The target is a GDSL-like lipase/acylhydrolase family protein from Chitinophagaceae.

Target sequence: MPQPYNILCLGDSYTIAEGLPLYESFPYQLVQQLRTNNINCNAPEIVAKTGWTSFELMEHMASYTFKPTYDFVTLLIGVNNQYRHLNQSDFEKDYHALIQKALAFVNQQPNKVIAIAIPDWGYTPFATKHFAENIQAIHTEISNYNKVCKTICAGSGVHFVDITAYTNTHMQEQLLTHDALHYSAKMYQQWVNAIAPIILSQS

Starting minibinder sequence: MKNLEEYFVFLSDEVKKLLEENPDILEAVKKAAEEGAGEEEFKKRLKAELKRASLSEKAKRRMFEQLRGVFINYNQ

All structures and binding changes here come from a model's predictions of each variant's interface, not from measurement.

## V9K

Binder V9 sits in the loop after helix 1, resting against target F126 and L181. Replacing it with lysine is predicted to weaken binding greatly, so the starting design remains the incumbent. The lysine keeps F126 and reaches target D179 but leaves L181, while a distant salt bridge to target E59 passes from binder R61 to K58. A charged side chain is probably a poor replacement for valine on this nonpolar patch, even with an aspartate nearby.

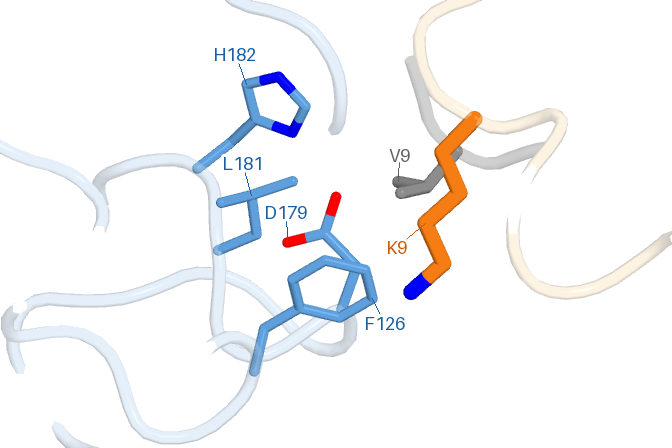
V9K, with the old side chain in gray, the new one in orange, and target F126, D179, L181 and H182 in blue. Dashes in these pictures mark polar contacts in a single prediction; a bond that most other predictions lack is treated as absent in the text.

## L11M

In the same loop, binder L11 only grazes target T50 and G51. The methionine mutant is a better predicted binder and becomes the incumbent. M11 itself just brushes T50, but its neighbor F10 gains contact with target Y14, V79 and H182. Binder S12 leaves G51, and binder Q66 loses a hydrogen bond to target E56. The benefit may be indirect, arising from a loop that seats F10 more fully.

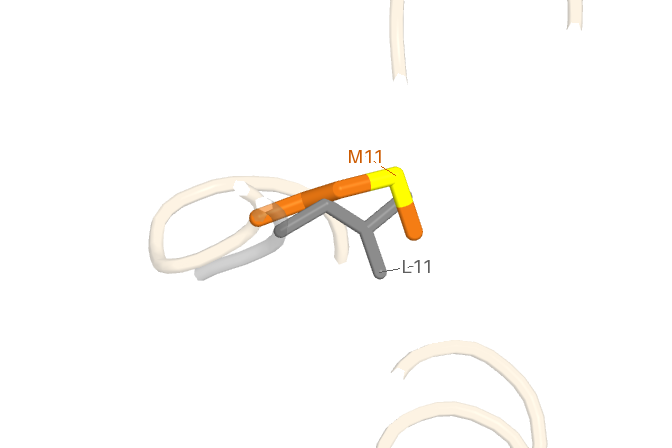
L11M, with no target residue close enough to be drawn.

## N73L

Binder N73, on helix 5, hydrogen-bonds to target H85 and the backbone of Y83, and lies against target Y83 and F131. With leucine here, predicted affinity is far lower. The model cannot place this mutant with confidence, so its contacts cannot be read. Leucine is close to asparagine in size but has no polar group on its side chain, which points to the missing hydrogen bonds as a likely cause.

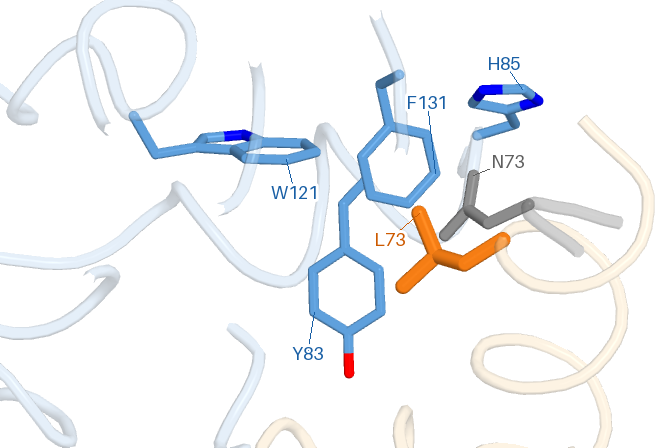
N73L alongside target Y83, H85, W121 and F131.

## N73H

Histidine now replaces the same asparagine, the hydrogen-bond partner of target Y83 and H85. The calculation strongly disfavors it. H73 retains these bonds and lies against target Y83, H85 and F131, but other contacts suffer: binder Y7 loses its hydrogen bond to the target H130 backbone, F10 leaves target Y14, and Q76 leaves target N134. Hydrogen bonding alone seems insufficient, perhaps because the larger ring shifts the surrounding interface.

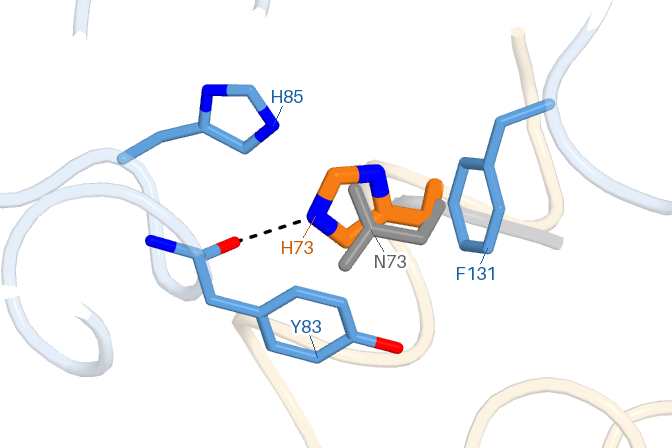
N73H with target Y83, H85 and F131.

## M11N

Binder M11, which only brushes target T50, is changed to asparagine. This is a poorer predicted binder, and methionine stays. N11 makes marginal contact with target T50 and G51, and binder K58 settles against target E59, but binder F10 loses target Y14. Together with L11M, this suggests that position 11 matters through its influence on the neighboring phenylalanine.

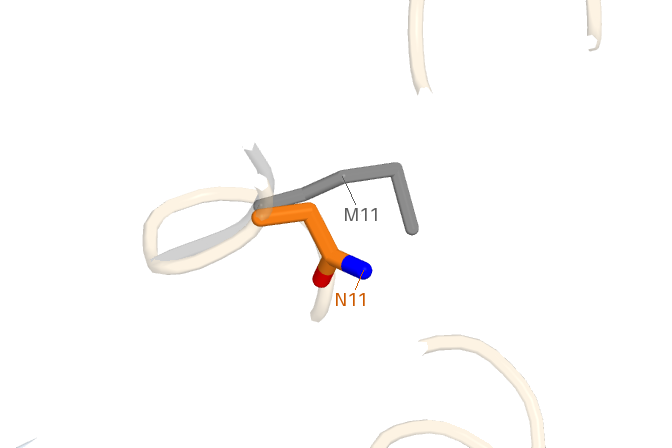
M11N, with no target residue near enough to appear.

## R62H

On helix 5, binder R62 forms a salt bridge with target E59. Substituting histidine leaves predicted affinity about the same, and the incumbent keeps arginine. H62 has only glancing contact with target E56 and E59. The bridge appears dispensable, possibly because binder R61 also pairs with E59.

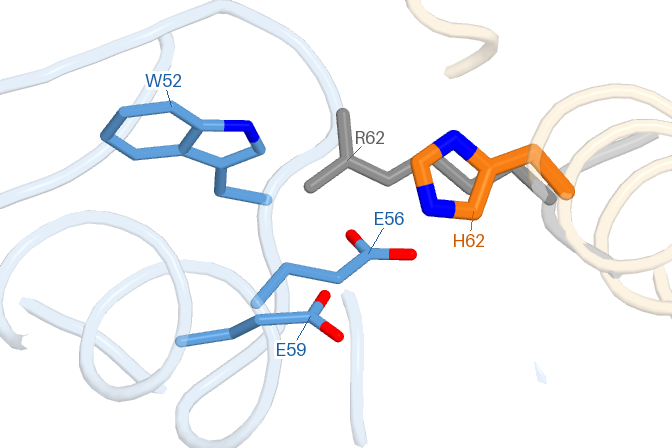
R62H near target W52, E56 and E59.

## E65W

Tryptophan replaces binder E65, a helix 5 residue that in this incumbent scarcely reaches target R84 and L86. The substitution is predicted to weaken binding and is dropped. W65 does rest against L86, so the contacts do not explain the loss. One possibility is that the site accommodates a bulky ring poorly.

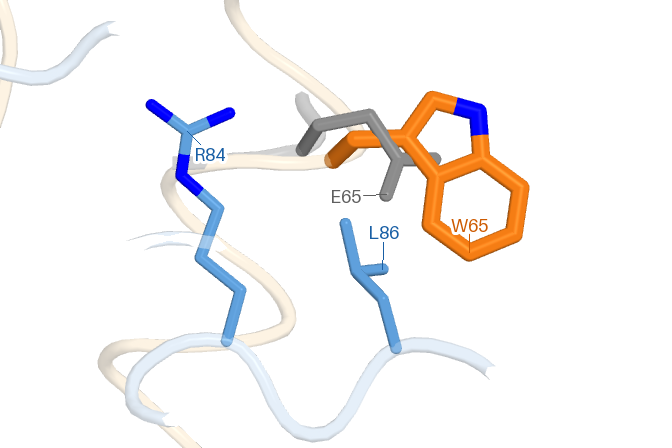
E65W beside target R84 and L86.

## F10L

Binder F10 projects from the loop into a pocket formed by target Y14, V79, Y83, W121, L181 and H182. Predicted affinity is much lower with leucine. Of those partners, L10 keeps only Y83 and L181. New contacts from binder V9 to target D179 and from binder Q66 to target E56 do not compensate. This largely aromatic pocket probably needs the reach and flat surface of a ring, beyond simple hydrophobicity.

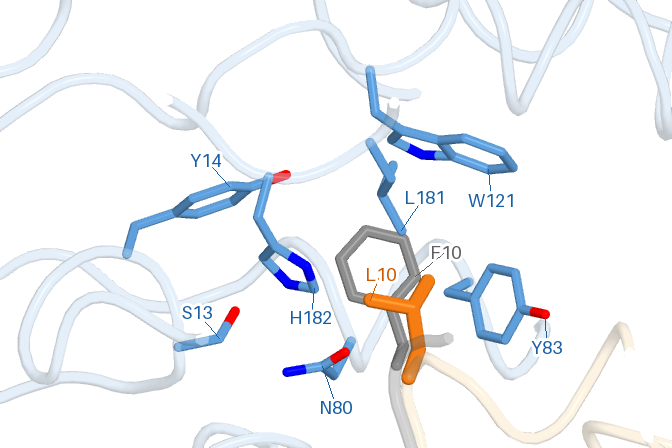
F10L among target S13, Y14, N80, Y83, W121, L181 and H182.

## N73V

Valine takes the place of binder N73, which bonds to target H85 and the Y83 backbone. The result is a far poorer predicted binder. V73 still touches target Y83 and F131 but forms neither hydrogen bond. Binder Y7 and R68 also lose their bonds to the backbones of target H130 and R84, respectively, and binder Q76 leaves target N134. Taken together, leucine, histidine and valine suggest that this site needs both the polarity and the compact shape of asparagine.

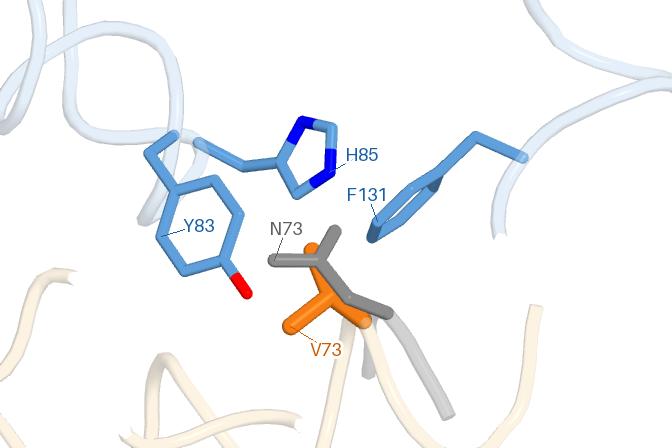
N73V next to target Y83, H85 and F131.

## R61P

Binder R61, on helix 5, is salt-bridged to target E59. The calculation neither favors nor disfavors proline here, so arginine is retained. P61 makes no consistent contact with the target. As with R62H, a single bridge to E59 seems expendable while a neighbor supplies another. Proline often disrupts helices, but no such cost is evident in this outcome.

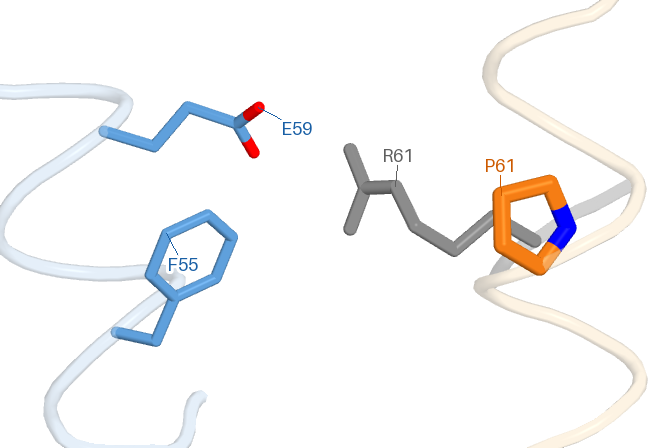
R61P with target F55 and E59.

## K58R

Binder K58, also on helix 5, is only just within reach of target E59. Arginine is predicted to strengthen binding, and K58R joins L11M in the incumbent. R58 forms a salt bridge with E59. Its longer side chain and broad guanidinium group probably meet the carboxylate more easily than lysine does, with no change in charge.

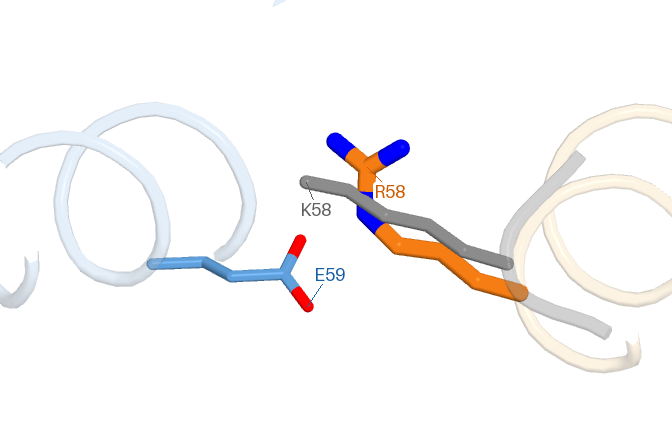
K58R and target E59.

## E6D

Binder E6, on helix 1, lies against target H130. Shortening it to aspartate makes little difference to predicted affinity, and the substitution is not carried forward. D6 keeps the H130 contact, suggesting that either length of acidic side chain serves here.

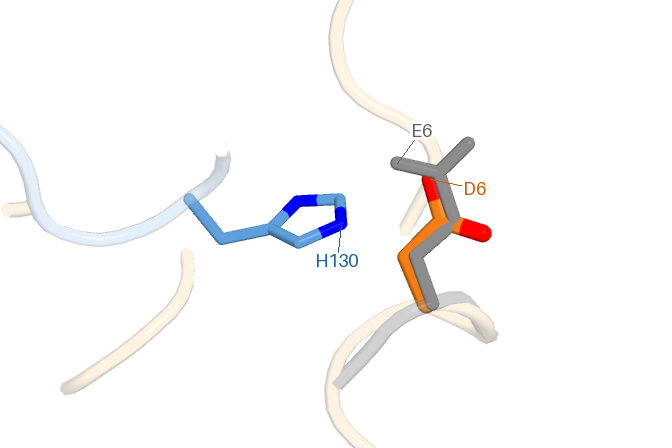
E6D beside target H130.

## Q76F

Phenylalanine replaces Q76, the binder's C-terminal residue, which touches target N134. This mutant is disfavored by the calculation. F76 spreads across target H85, F131 and N134, but binder Y7 loses its hydrogen bond to the target H130 backbone. The added ring may disturb Y7, which also uses F131, at a cost greater than the value of the extra contact.

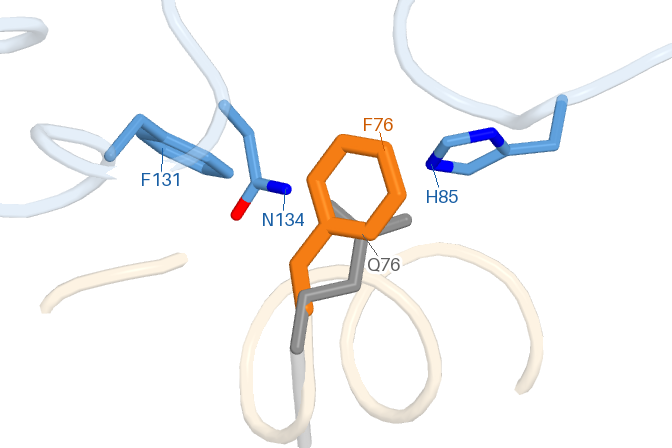
Q76F with target H85, F131 and N134.

## Y7E

Binder Y7, on helix 1, lies against target H130 and F131 and hydrogen-bonds to the H130 backbone, while its own backbone bonds to target Y83. Glutamate is predicted to weaken binding severely. No reliable bound arrangement emerges for this mutant. A shorter, charged side chain presumably cannot supply the aromatic surface and long reach of tyrosine.

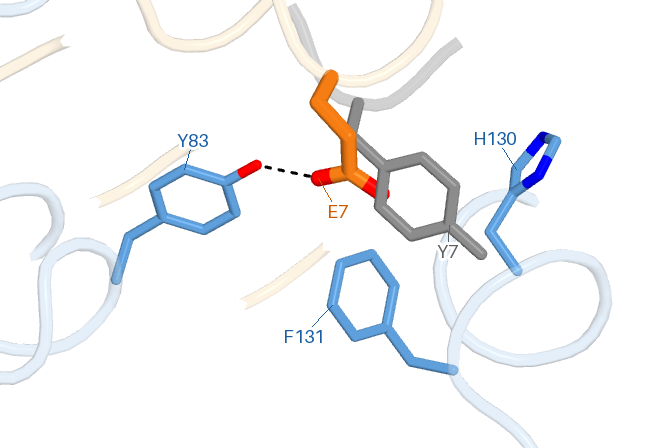
Y7E alongside target Y83, H130 and F131.

## R68H

From helix 5, binder R68 hydrogen-bonds to the backbone of target R84. Predicted affinity is lower with histidine, so the incumbent stands. H68 has no persistent contact with the target, probably because it is too short to span the gap.

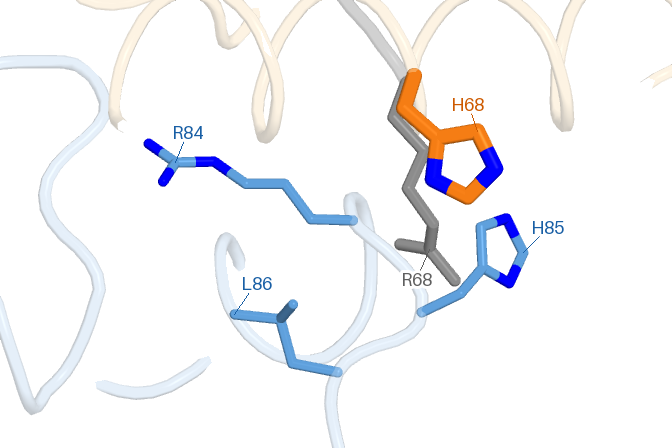
R68H near target R84, H85 and L86.

## Q66I

Binder Q66, on helix 5, rests against target R84. The isoleucine mutant is about as good a predicted binder as the incumbent and is not adopted. I66 keeps the R84 contact. Binder R61 and R62 lose their salt bridges to target E59, and R62 approaches the like-charged R84, while binder R58 fits more closely against E59. The neutral result suggests that R58 may be enough to hold that glutamate.

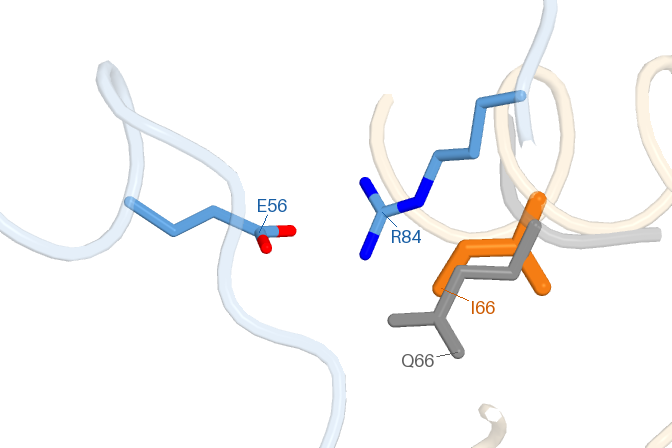
Q66I with target E56 and R84.

## R68L

Leucine is substituted for binder R68, the partner of the target R84 backbone. The calculation disfavors this mutant. Like histidine, leucine finds no lasting contact on the target. Similar losses with a polar ring and an aliphatic side chain support the inference that this position needs a long hydrogen-bond donor.

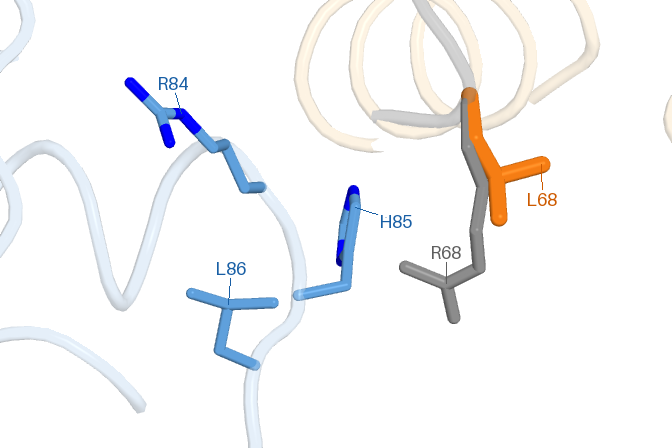
R68L beside target R84, H85 and L86.

## E65S

In the current incumbent, binder E65 lies against target R84 and L86 and forms a salt bridge with R84, but it also sits near the like-charged target E56. Predicted affinity is higher with serine, and this mutant becomes the incumbent. S65 hydrogen-bonds to R84. Elsewhere, binder E6 gains a hydrogen bond to target H130, and binder R58 settles against target E59. Serine probably relieves the repulsion from E56 while preserving a polar link to R84. Tryptophan also removes the charge yet is disfavored in an earlier incumbent, so small size or hydrogen bonding likely matters too.

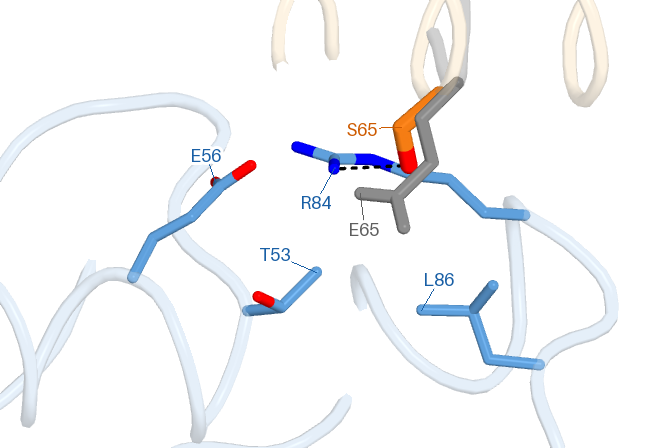
E65S among target T53, E56, R84 and L86.

## The resulting design

The best design carries L11M, K58R and E65S. It is a far better predicted binder than the start, and its interface is modelled with confidence.

Final sequence: MKNLEEYFVFMSDEVKKLLEENPDILEAVKKAAEEGAGEEEFKKRLKAELKRASLSERAKRRMFSQLRGVFINYNQ

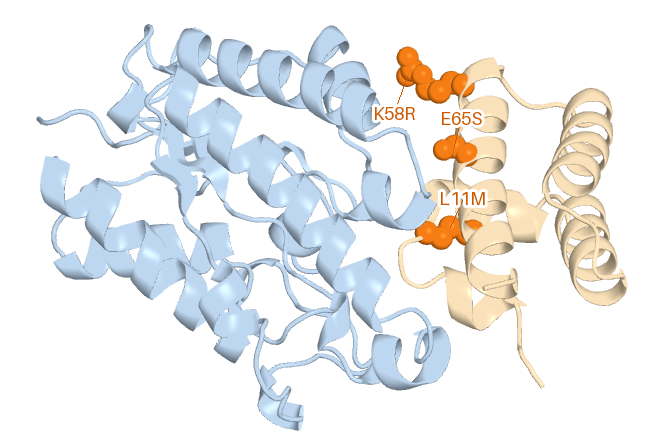
The whole final complex, with the target in pale blue, the binder in pale orange, and side chains that differ from the start as orange spheres.

## What the predictions favor

The predictions favor an interface built on binder Y7, V9, F10 and N73, where every substitution tried carries a large penalty. Position 7 suits a tyrosine that lies against target H130 and F131 and bonds to the H130 backbone. Position 9 suits a compact nonpolar residue against target F126 and L181, and position 10 an aromatic ring in the pocket around target Y14, Y83 and W121. At position 73, asparagine appears to offer both the size and the polarity for bonding to target H85 and the Y83 backbone.

Around this core, the calculation favors arginine at binder position 58 to reach target E59, arginine at 68 to reach the target R84 backbone, and a small, neutral, polar residue at 65. Methionine is preferred at 11, apparently for its effect on F10. Positions 6, 61, 62 and 66 each tolerate the one substitution tried, though those changes are untested in combination.

The predictions argue against introducing charge at 7 or 9, shrinking the residue at 10 or 68, and replacing N73. They also disfavor large aromatic residues at 65 and 76, where closer contact with the target comes with lower predicted affinity.